# A nanobody interface with a DUF3509 protein

The target is a DUF3509 domain-containing protein from Pseudomonadaceae.

Target sequence: MTTPITRNTAMRLASEAFVPYGCKVRSHEADDSFSLTVHDLQGQVVLSIENIQSTQYANPLRLAGVIGQARADLQRQGRNLDPWAMPFIPDPEVLPEAPPVY

Starting nanobody, numbered sequentially along the chain: QVQLVESGGGLVQPGGSLRLSCAASGSLSSDAILGWYRQAPGEQRESVASMISGGILDYADSVKGRFTISRDNAKNTVALQMNSLKPEDTAVYYCHAEEPSDDEMDFYWGQGTQVTVSS

The two are predicted to dock like this:
Amino acid sequence: MTTPITRNTAMRLASEAFVPYGCKVRSHEADDSFSLTVHDLQGQVVLSIENIQSTQYANPLRLAGVIGQARADLQRQGRNLDPWAMPFIPDPEVLPEAPPVY
Amino acid sequence: QVQLVESGGGLVQPGGSLRLSCAASGSLSSDAILGWYRQAPGEQRESVASMISGGILDYADSVKGRFTISRDNAKNTVALQMNSLKPEDTAVYYCHAEEPSDDEMDFYWGQGTQVTVSS
Repeated sequence: MTTPITRNTAMRLASEAFVPYGCKVRSHEADDSFSLTVHDLQGQVVLSIENIQSTQYANPLRLAGVIGQARADLQRQGRNLDPWAMPFIPDPEVLPEAPPVY
Repeated sequence: QVQLVESGGGLVQPGGSLRLSCAASGSLSSDAILGWYRQAPGEQRESVASMISGGILDYADSVKGRFTISRDNAKNTVALQMNSLKPEDTAVYYCHAEEPSDDEMDFYWGQGTQVTVSS
């Protein structure tokens, strides 16, 4: 049984996914969520993801999906990103049963 | 707004030394957390050394006693002195800054500099 990813850990993991671009994260205590923006060297926002909730970030597969879609969106804009992989993704043959059952 | 540029990487024999330097092109507050991370091929990126506000230093166990982080506020640089280098220290080394504000944290990364310790 893997430990759920905390909000602070998810924010740090997400901040590492868009190198070499800078990343600003903002926590929201009321609903245990966070938002992130990716910015270029001039400070221009090039991507925003609002209100990433615990149902999305606590599960490594769901978090990897959110980050992966964001990376794909930037790559479609022609932006070059360093290689990235979700650390601690469970073995595909040993996946958690449907997360919402928990 | 803030750009971090690393330098000083290269190829070195085991037991050798290298000094990495990171220049920041913008202003970082005194509350900024500065550090060095590294990533070997196929490995997770790991924290190597951090400098917290107030001069508190934190090092990974694998580098304690061999690596020293320092900051020169007059030159707006942070450095990592790496002594007694081992093949397992081979990685891309990244300068990293965390700038706090209100309910936000801004993260900055350098492009990385390759350090190779040949056995």

All structures and binding outcomes here come from computation, and none has been measured.

## CDR3 along the target's strand

Variant 1 changes the starting design, our first template, in CDR3: H to Y at position 96, F to L at 107 and Y to R at 108. H96 grazes target R12, and Y108 leans on target H39. F107 rests against target S15 and V25 and forms a backbone hydrogen bond with target C23.

I'd call this trio a heavy loser for predicted binding. No reliable pose emerges, so no mutation can be singled out, and the template stays.

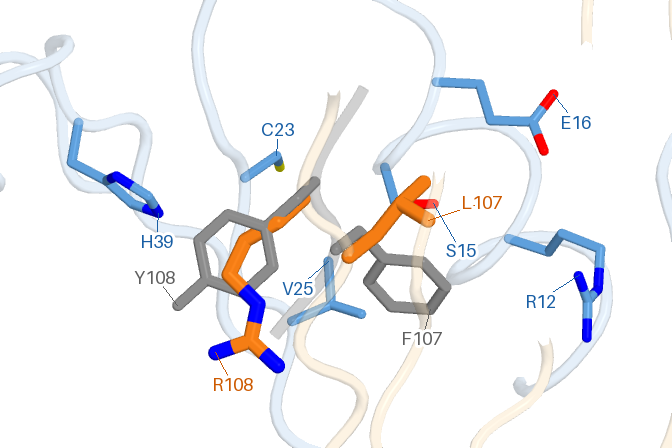
Binder F107L and Y108R, old side chains gray and new ones orange, with target R12, S15, V25 and H39 in blue. Here and below, any dashes link polar atoms that lie close in one sampled model; the text follows the consensus of the predictions, so the two can differ.

Variant 2 makes E to S at position 98, M to E at 105 and F to Y at 107. Alongside the F107 contacts, E98 forms a salt bridge with target R12, and M105 pairs its backbone with target V25.

The flag here is a large predicted affinity loss. The model cannot place the binder with confidence. Serine cannot keep the salt bridge, which may contribute.

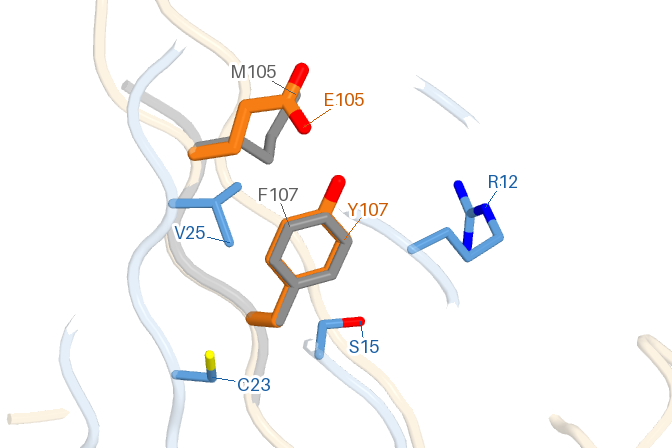
Binder F107Y and M105E, overlaid on the template's pose, with target R12, S15, C23 and V25.

Variant 3 makes D to N at position 103 and D to G at 106. D103 touches target R26 and pairs its backbone with target S27. D106 forms a salt bridge with target K24 and a hydrogen bond with target H39.

Basically, the pair pushes predicted binding upward, and it becomes the template. N103 adds hydrogen bonds to target S27, while G106 only brushes target C23 and K24. The pose shifts, bringing binder F107 against target R12 and binder Q111 against target L41. These gains may outweigh the lost salt bridge.

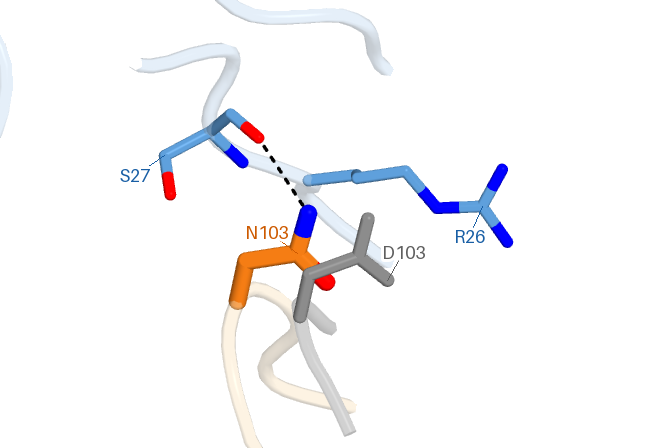
Binder D103N with target R26 and S27.

Variant 4 makes E to Q at position 104, F to V at 107 and Y to F at 108. E104 lies against target K24, F107 against target R12, S15, C23 and V25, and Y108 against target H39.

Carrying these mutations, the binder is predicted to hold the target more weakly than the template does. Q104 hydrogen-bonds to target R26, and F108 moves to target K24. V107 keeps its backbone bond but otherwise touches only target S15. Lost coverage at 107 and lost charge at 104 are both plausible costs.

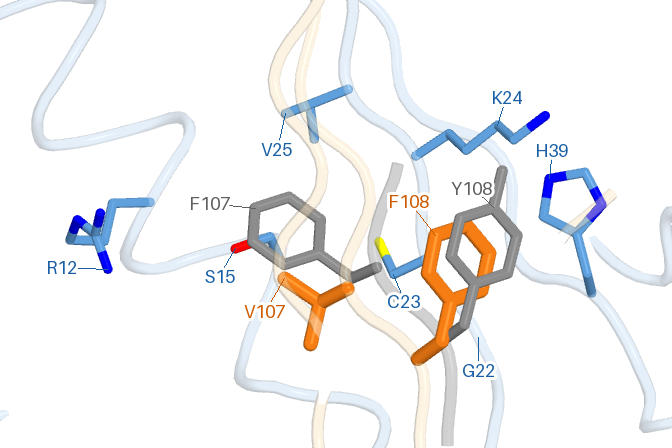
Binder F107V and Y108F with target R12, S15, K24, V25 and H39.

Variant 5 makes D to P at position 102, N to G at 103 and Y to N at 108. D102 has no lasting target contact, N103 bonds to target S27, and Y108 leans on target H39.

Against the target, this variant performs better in the model, and all three mutations carry forward. G103 keeps the backbone pairing, and N108 hydrogen-bonds to target H39. That polar contact may help. P102 stays clear of the target, though proline could stiffen the loop.

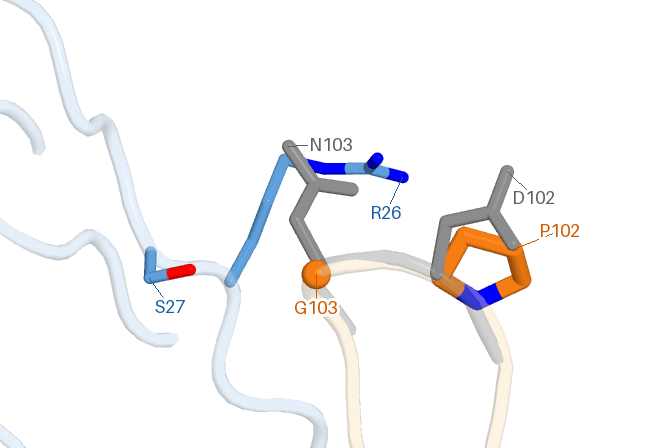
Binder N103G and D102P with target R26 and S27.

## The charged contacts and neighboring loops

Variant 6 makes I to L at position 33, E to F at 104 and N to Q at 108. I33, in CDR1, skims target P100. E104 now forms salt bridges with target K24 and R26, and N108 bonds to target H39.

I'd call this set a major loser for predicted binding. It yields no dependable pose. Phenylalanine cannot complement the positive charges, a likely but unisolated cause.

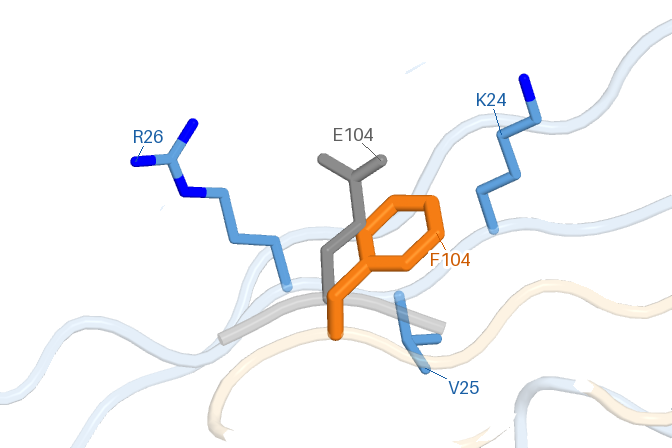
Binder E104F with target K24, V25 and R26.

Variant 7 makes I to W at position 33 and E to W at 104, replacing the same light contact with target P100 and the same salt bridges.

The prediction flags a large affinity loss, again without a settled pose. Losing the acid is a shared suspect, but both variants also alter position 33.

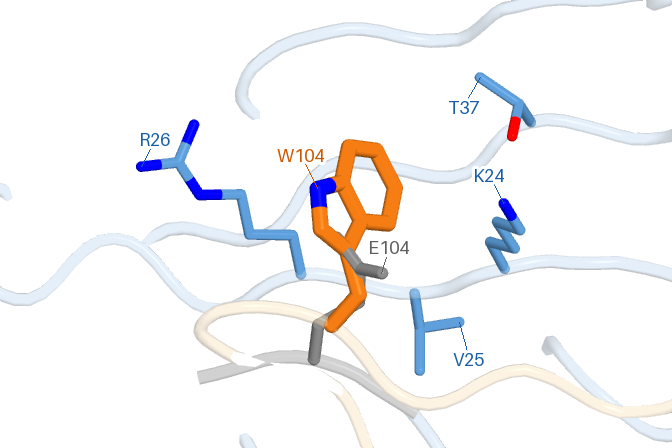
Binder E104W with target K24, V25, R26 and T37.

Variant 8 makes I to V at position 52, E to D at 98 and N to D at 108. I52, in CDR2, touches target Y102. E98 pairs with target R12, and N108 with target H39.

Basically, these mutations push predicted binding far downward, leaving no trustworthy pose. Aspartate keeps the charge at 98 but may be too short for the salt bridge, and the smaller residue at 52 could also matter.

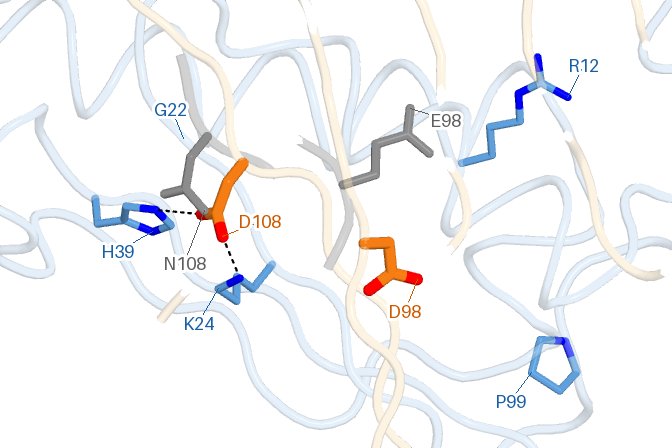
Binder N108D and E98D with target R12, K24 and H39.

## The stretch facing target C23 to S27

Variant 9 makes G to N at position 103, G to T at 106 and N to D at 108. G103 bonds to target S27 through its backbone, G106 brushes target C23 and K24, and N108 bonds to target H39.

Carrying these mutations, the binder forms a stronger predicted interaction and becomes the template. N103 and D108 preserve the hydrogen bonds, while T106 settles against target K24. Threonine suits an extended strand and adds surface, which may explain the gain. Since D108 is tolerated here, variant 8 probably suffers from its other mutations.

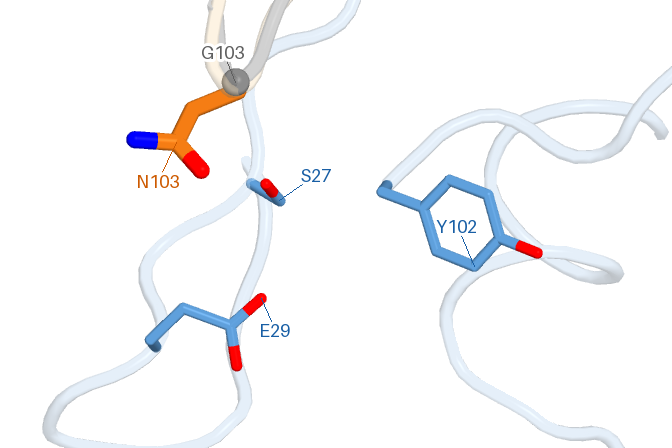
Binder G103N with target S27, E29 and Y102.

Variant 10 makes L to A at position 57 and M to L at 105. L57, in CDR2, has no persistent target contact, and M105 pairs its backbone with target V25.

Against the target, this variant is predicted to perform worse, so the template stays. L105 adds packing with target V25, but binder T106 loses target K24 and binder Q111 loses target L41. The local gain may come at the expense of the fit elsewhere.

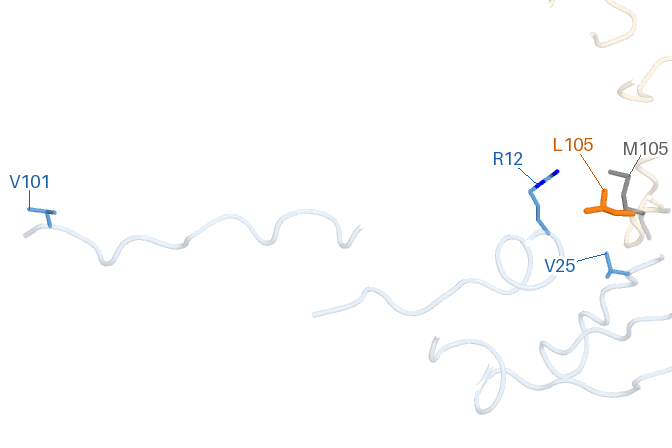
Binder M105L with target R12, V25 and V101.

Variant 11 makes E to Q at position 104 and F to S at 107. E104 forms a salt bridge with target K24, and F107 covers target R12, S15 and C23.

I'd call this pair a loser for predicted binding. Q104 touches target K24 and hydrogen-bonds to target R26, while S107 retains only the backbone bond. As in variant 4, a neutral 104 accompanies a small 107, so their costs cannot be separated.

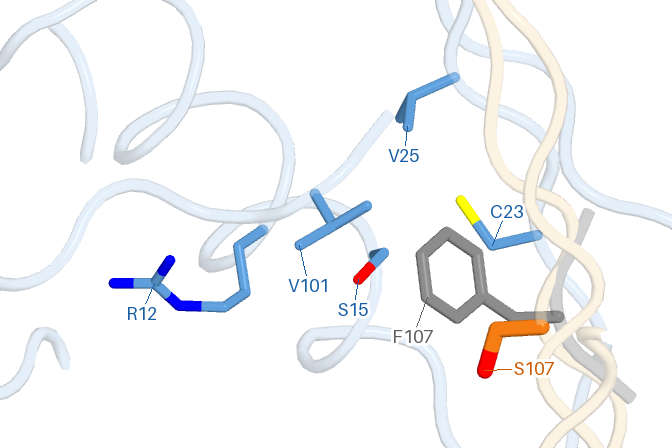
Binder F107S with target R12, S15, C23 and V25.

Variant 12 makes I to T at position 52 and T to D at 106. I52 now rests on target P99, and T106 on target K24.

The flag is a steep predicted affinity loss. T52 loses steady contact, and D106 touches target K24 without forming a salt bridge. Lost hydrophobic contact or aspartate's poorer fit in a strand could contribute, though the contacts hardly explain so large a drop.

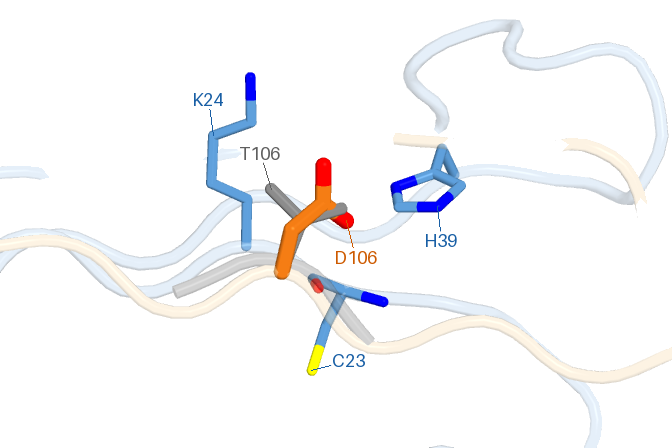
Binder T106D with target C23, K24 and H39.

Variant 13 makes M to L at position 105 and F to Q at 107. M105 pairs with the backbone of target V25, and F107 covers target R12, S15 and C23.

Basically, the pair pushes predicted binding upward, and it becomes the template. L105 nestles against target R12 and V25, and Q107 hydrogen-bonds to target S15. Both keep their backbone bonds. Binder Q3 gains a hydrogen bond to target Q42, although binder E104 loses its salt bridge to target K24 and binder E98 nears the like-charged target E16. Given variant 10, leucine may work here because it takes over contact with target R12 as the ring leaves.

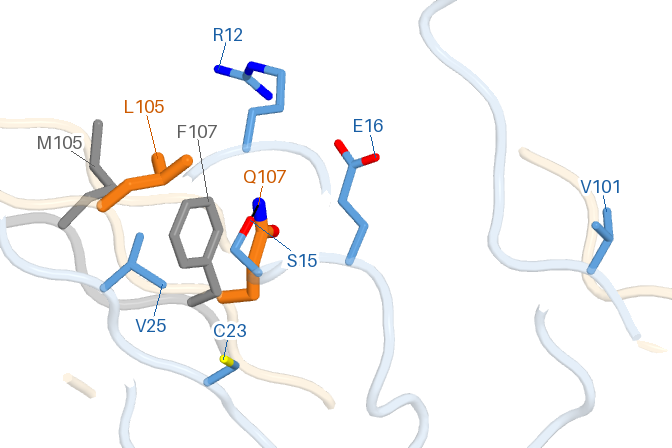
Binder F107Q and M105L with target R12, S15, C23 and V25.

## The CDR2 surface and the CDR3 core

Variant 14 makes L to A at position 57 and D to N at 58. Neither original residue contacts the target consistently.

Carrying both, the binder roughly matches the template in predicted strength, and the template stays. The new residues also lack steady contacts. This suggests that A57 is not the main problem in variant 10.

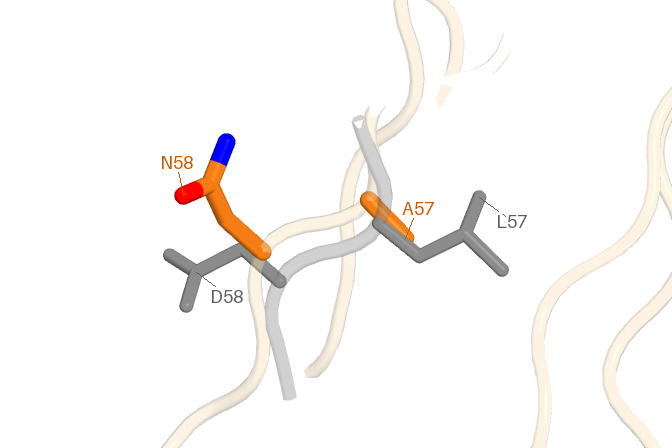
Binder D58N and L57A, with no target residue close enough to draw.

Variant 15 makes L to I at position 105, Q to E at 107 and D to G at 108. L105 touches target R12 and V25, Q107 bonds to target S15, and D108 to target H39.

Against the target, this variant performs far worse in the model and has no reliable pose. E107 might be repelled by target E16, glycine offers target H39 no side chain, and isoleucine branches closer to the backbone. Any could matter.

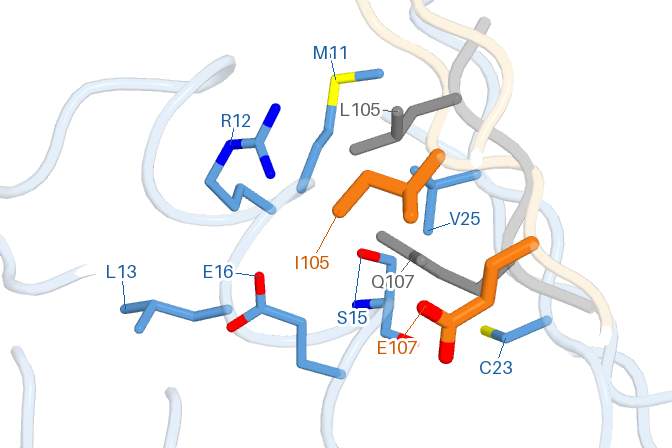
Binder Q107E and L105I, overlaid on the template's pose, with target R12, S15, E16 and V25.

Variant 16 makes E to K at position 104 and L to V at 105. E104 touches target K24 and forms a salt bridge with target R26, while L105 meets target R12 and V25.

I'd call this pair a heavy loser for predicted binding. No credible pose remains. Lysine would probably be repelled by the basic target residues, and valine may lack leucine's reach.

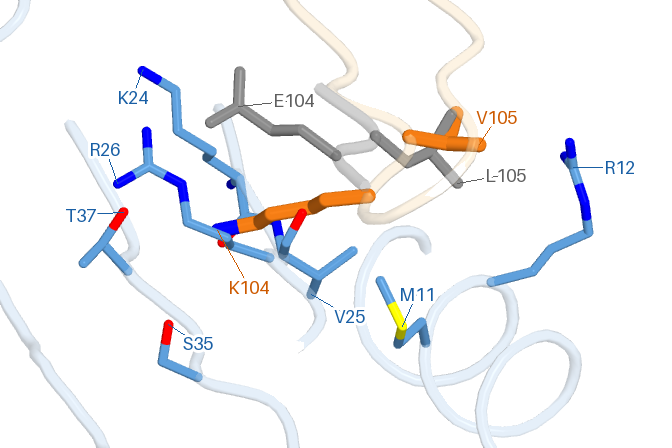
Binder L105V and E104K, overlaid on the template's pose, with target R12, K24, V25 and R26.

## What the target wants from a binder

The best design is variant 13, with a confidently modelled interface and far stronger predicted binding than the start. It carries P102, N103, L105, T106, Q107 and D108.

Its sequence: QVQLVESGGGLVQPGGSLRLSCAASGSLSSDAILGWYRQAPGEQRESVASMISGGILDYADSVKGRFTISRDNAKNTVALQMNSLKPEDTAVYYCHAEEPSPNELTQDWGQGTQVTVSS

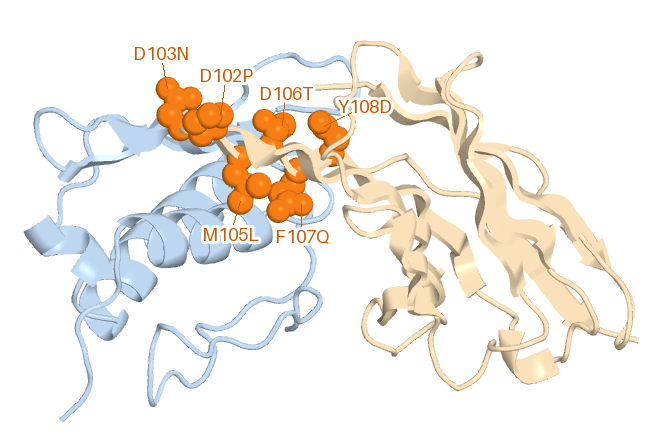
The final complex, with the target pale blue, the binder pale orange and the side chains that differ from the start as orange spheres.

The predictions favor a CDR3 that runs along the target's strand, with binder positions 103, 105 and 107 bonding through their backbones to target S27, V25 and C23. Framework residues support it, notably binder R45 and W109 against target V19.

The favored binder side chains are glutamate at 98 for target R12 and glutamate at 104 for target K24 and R26. Leucine at 105 works when paired with glutamine at 107, combining hydrophobic contact with a hydrogen bond to target S15. Threonine suits 106, and a short polar residue, aspartate or asparagine, suits 108 beside target H39. Position 103 accepts asparagine or glycine, and 57 and 58 appear permissive.

The predictions argue against replacing either glutamate, putting valine or serine at 107, using isoleucine or valine at 105, or changing binder I33 or I52. Every variant combines mutations, so these preferences remain inferences from combinations.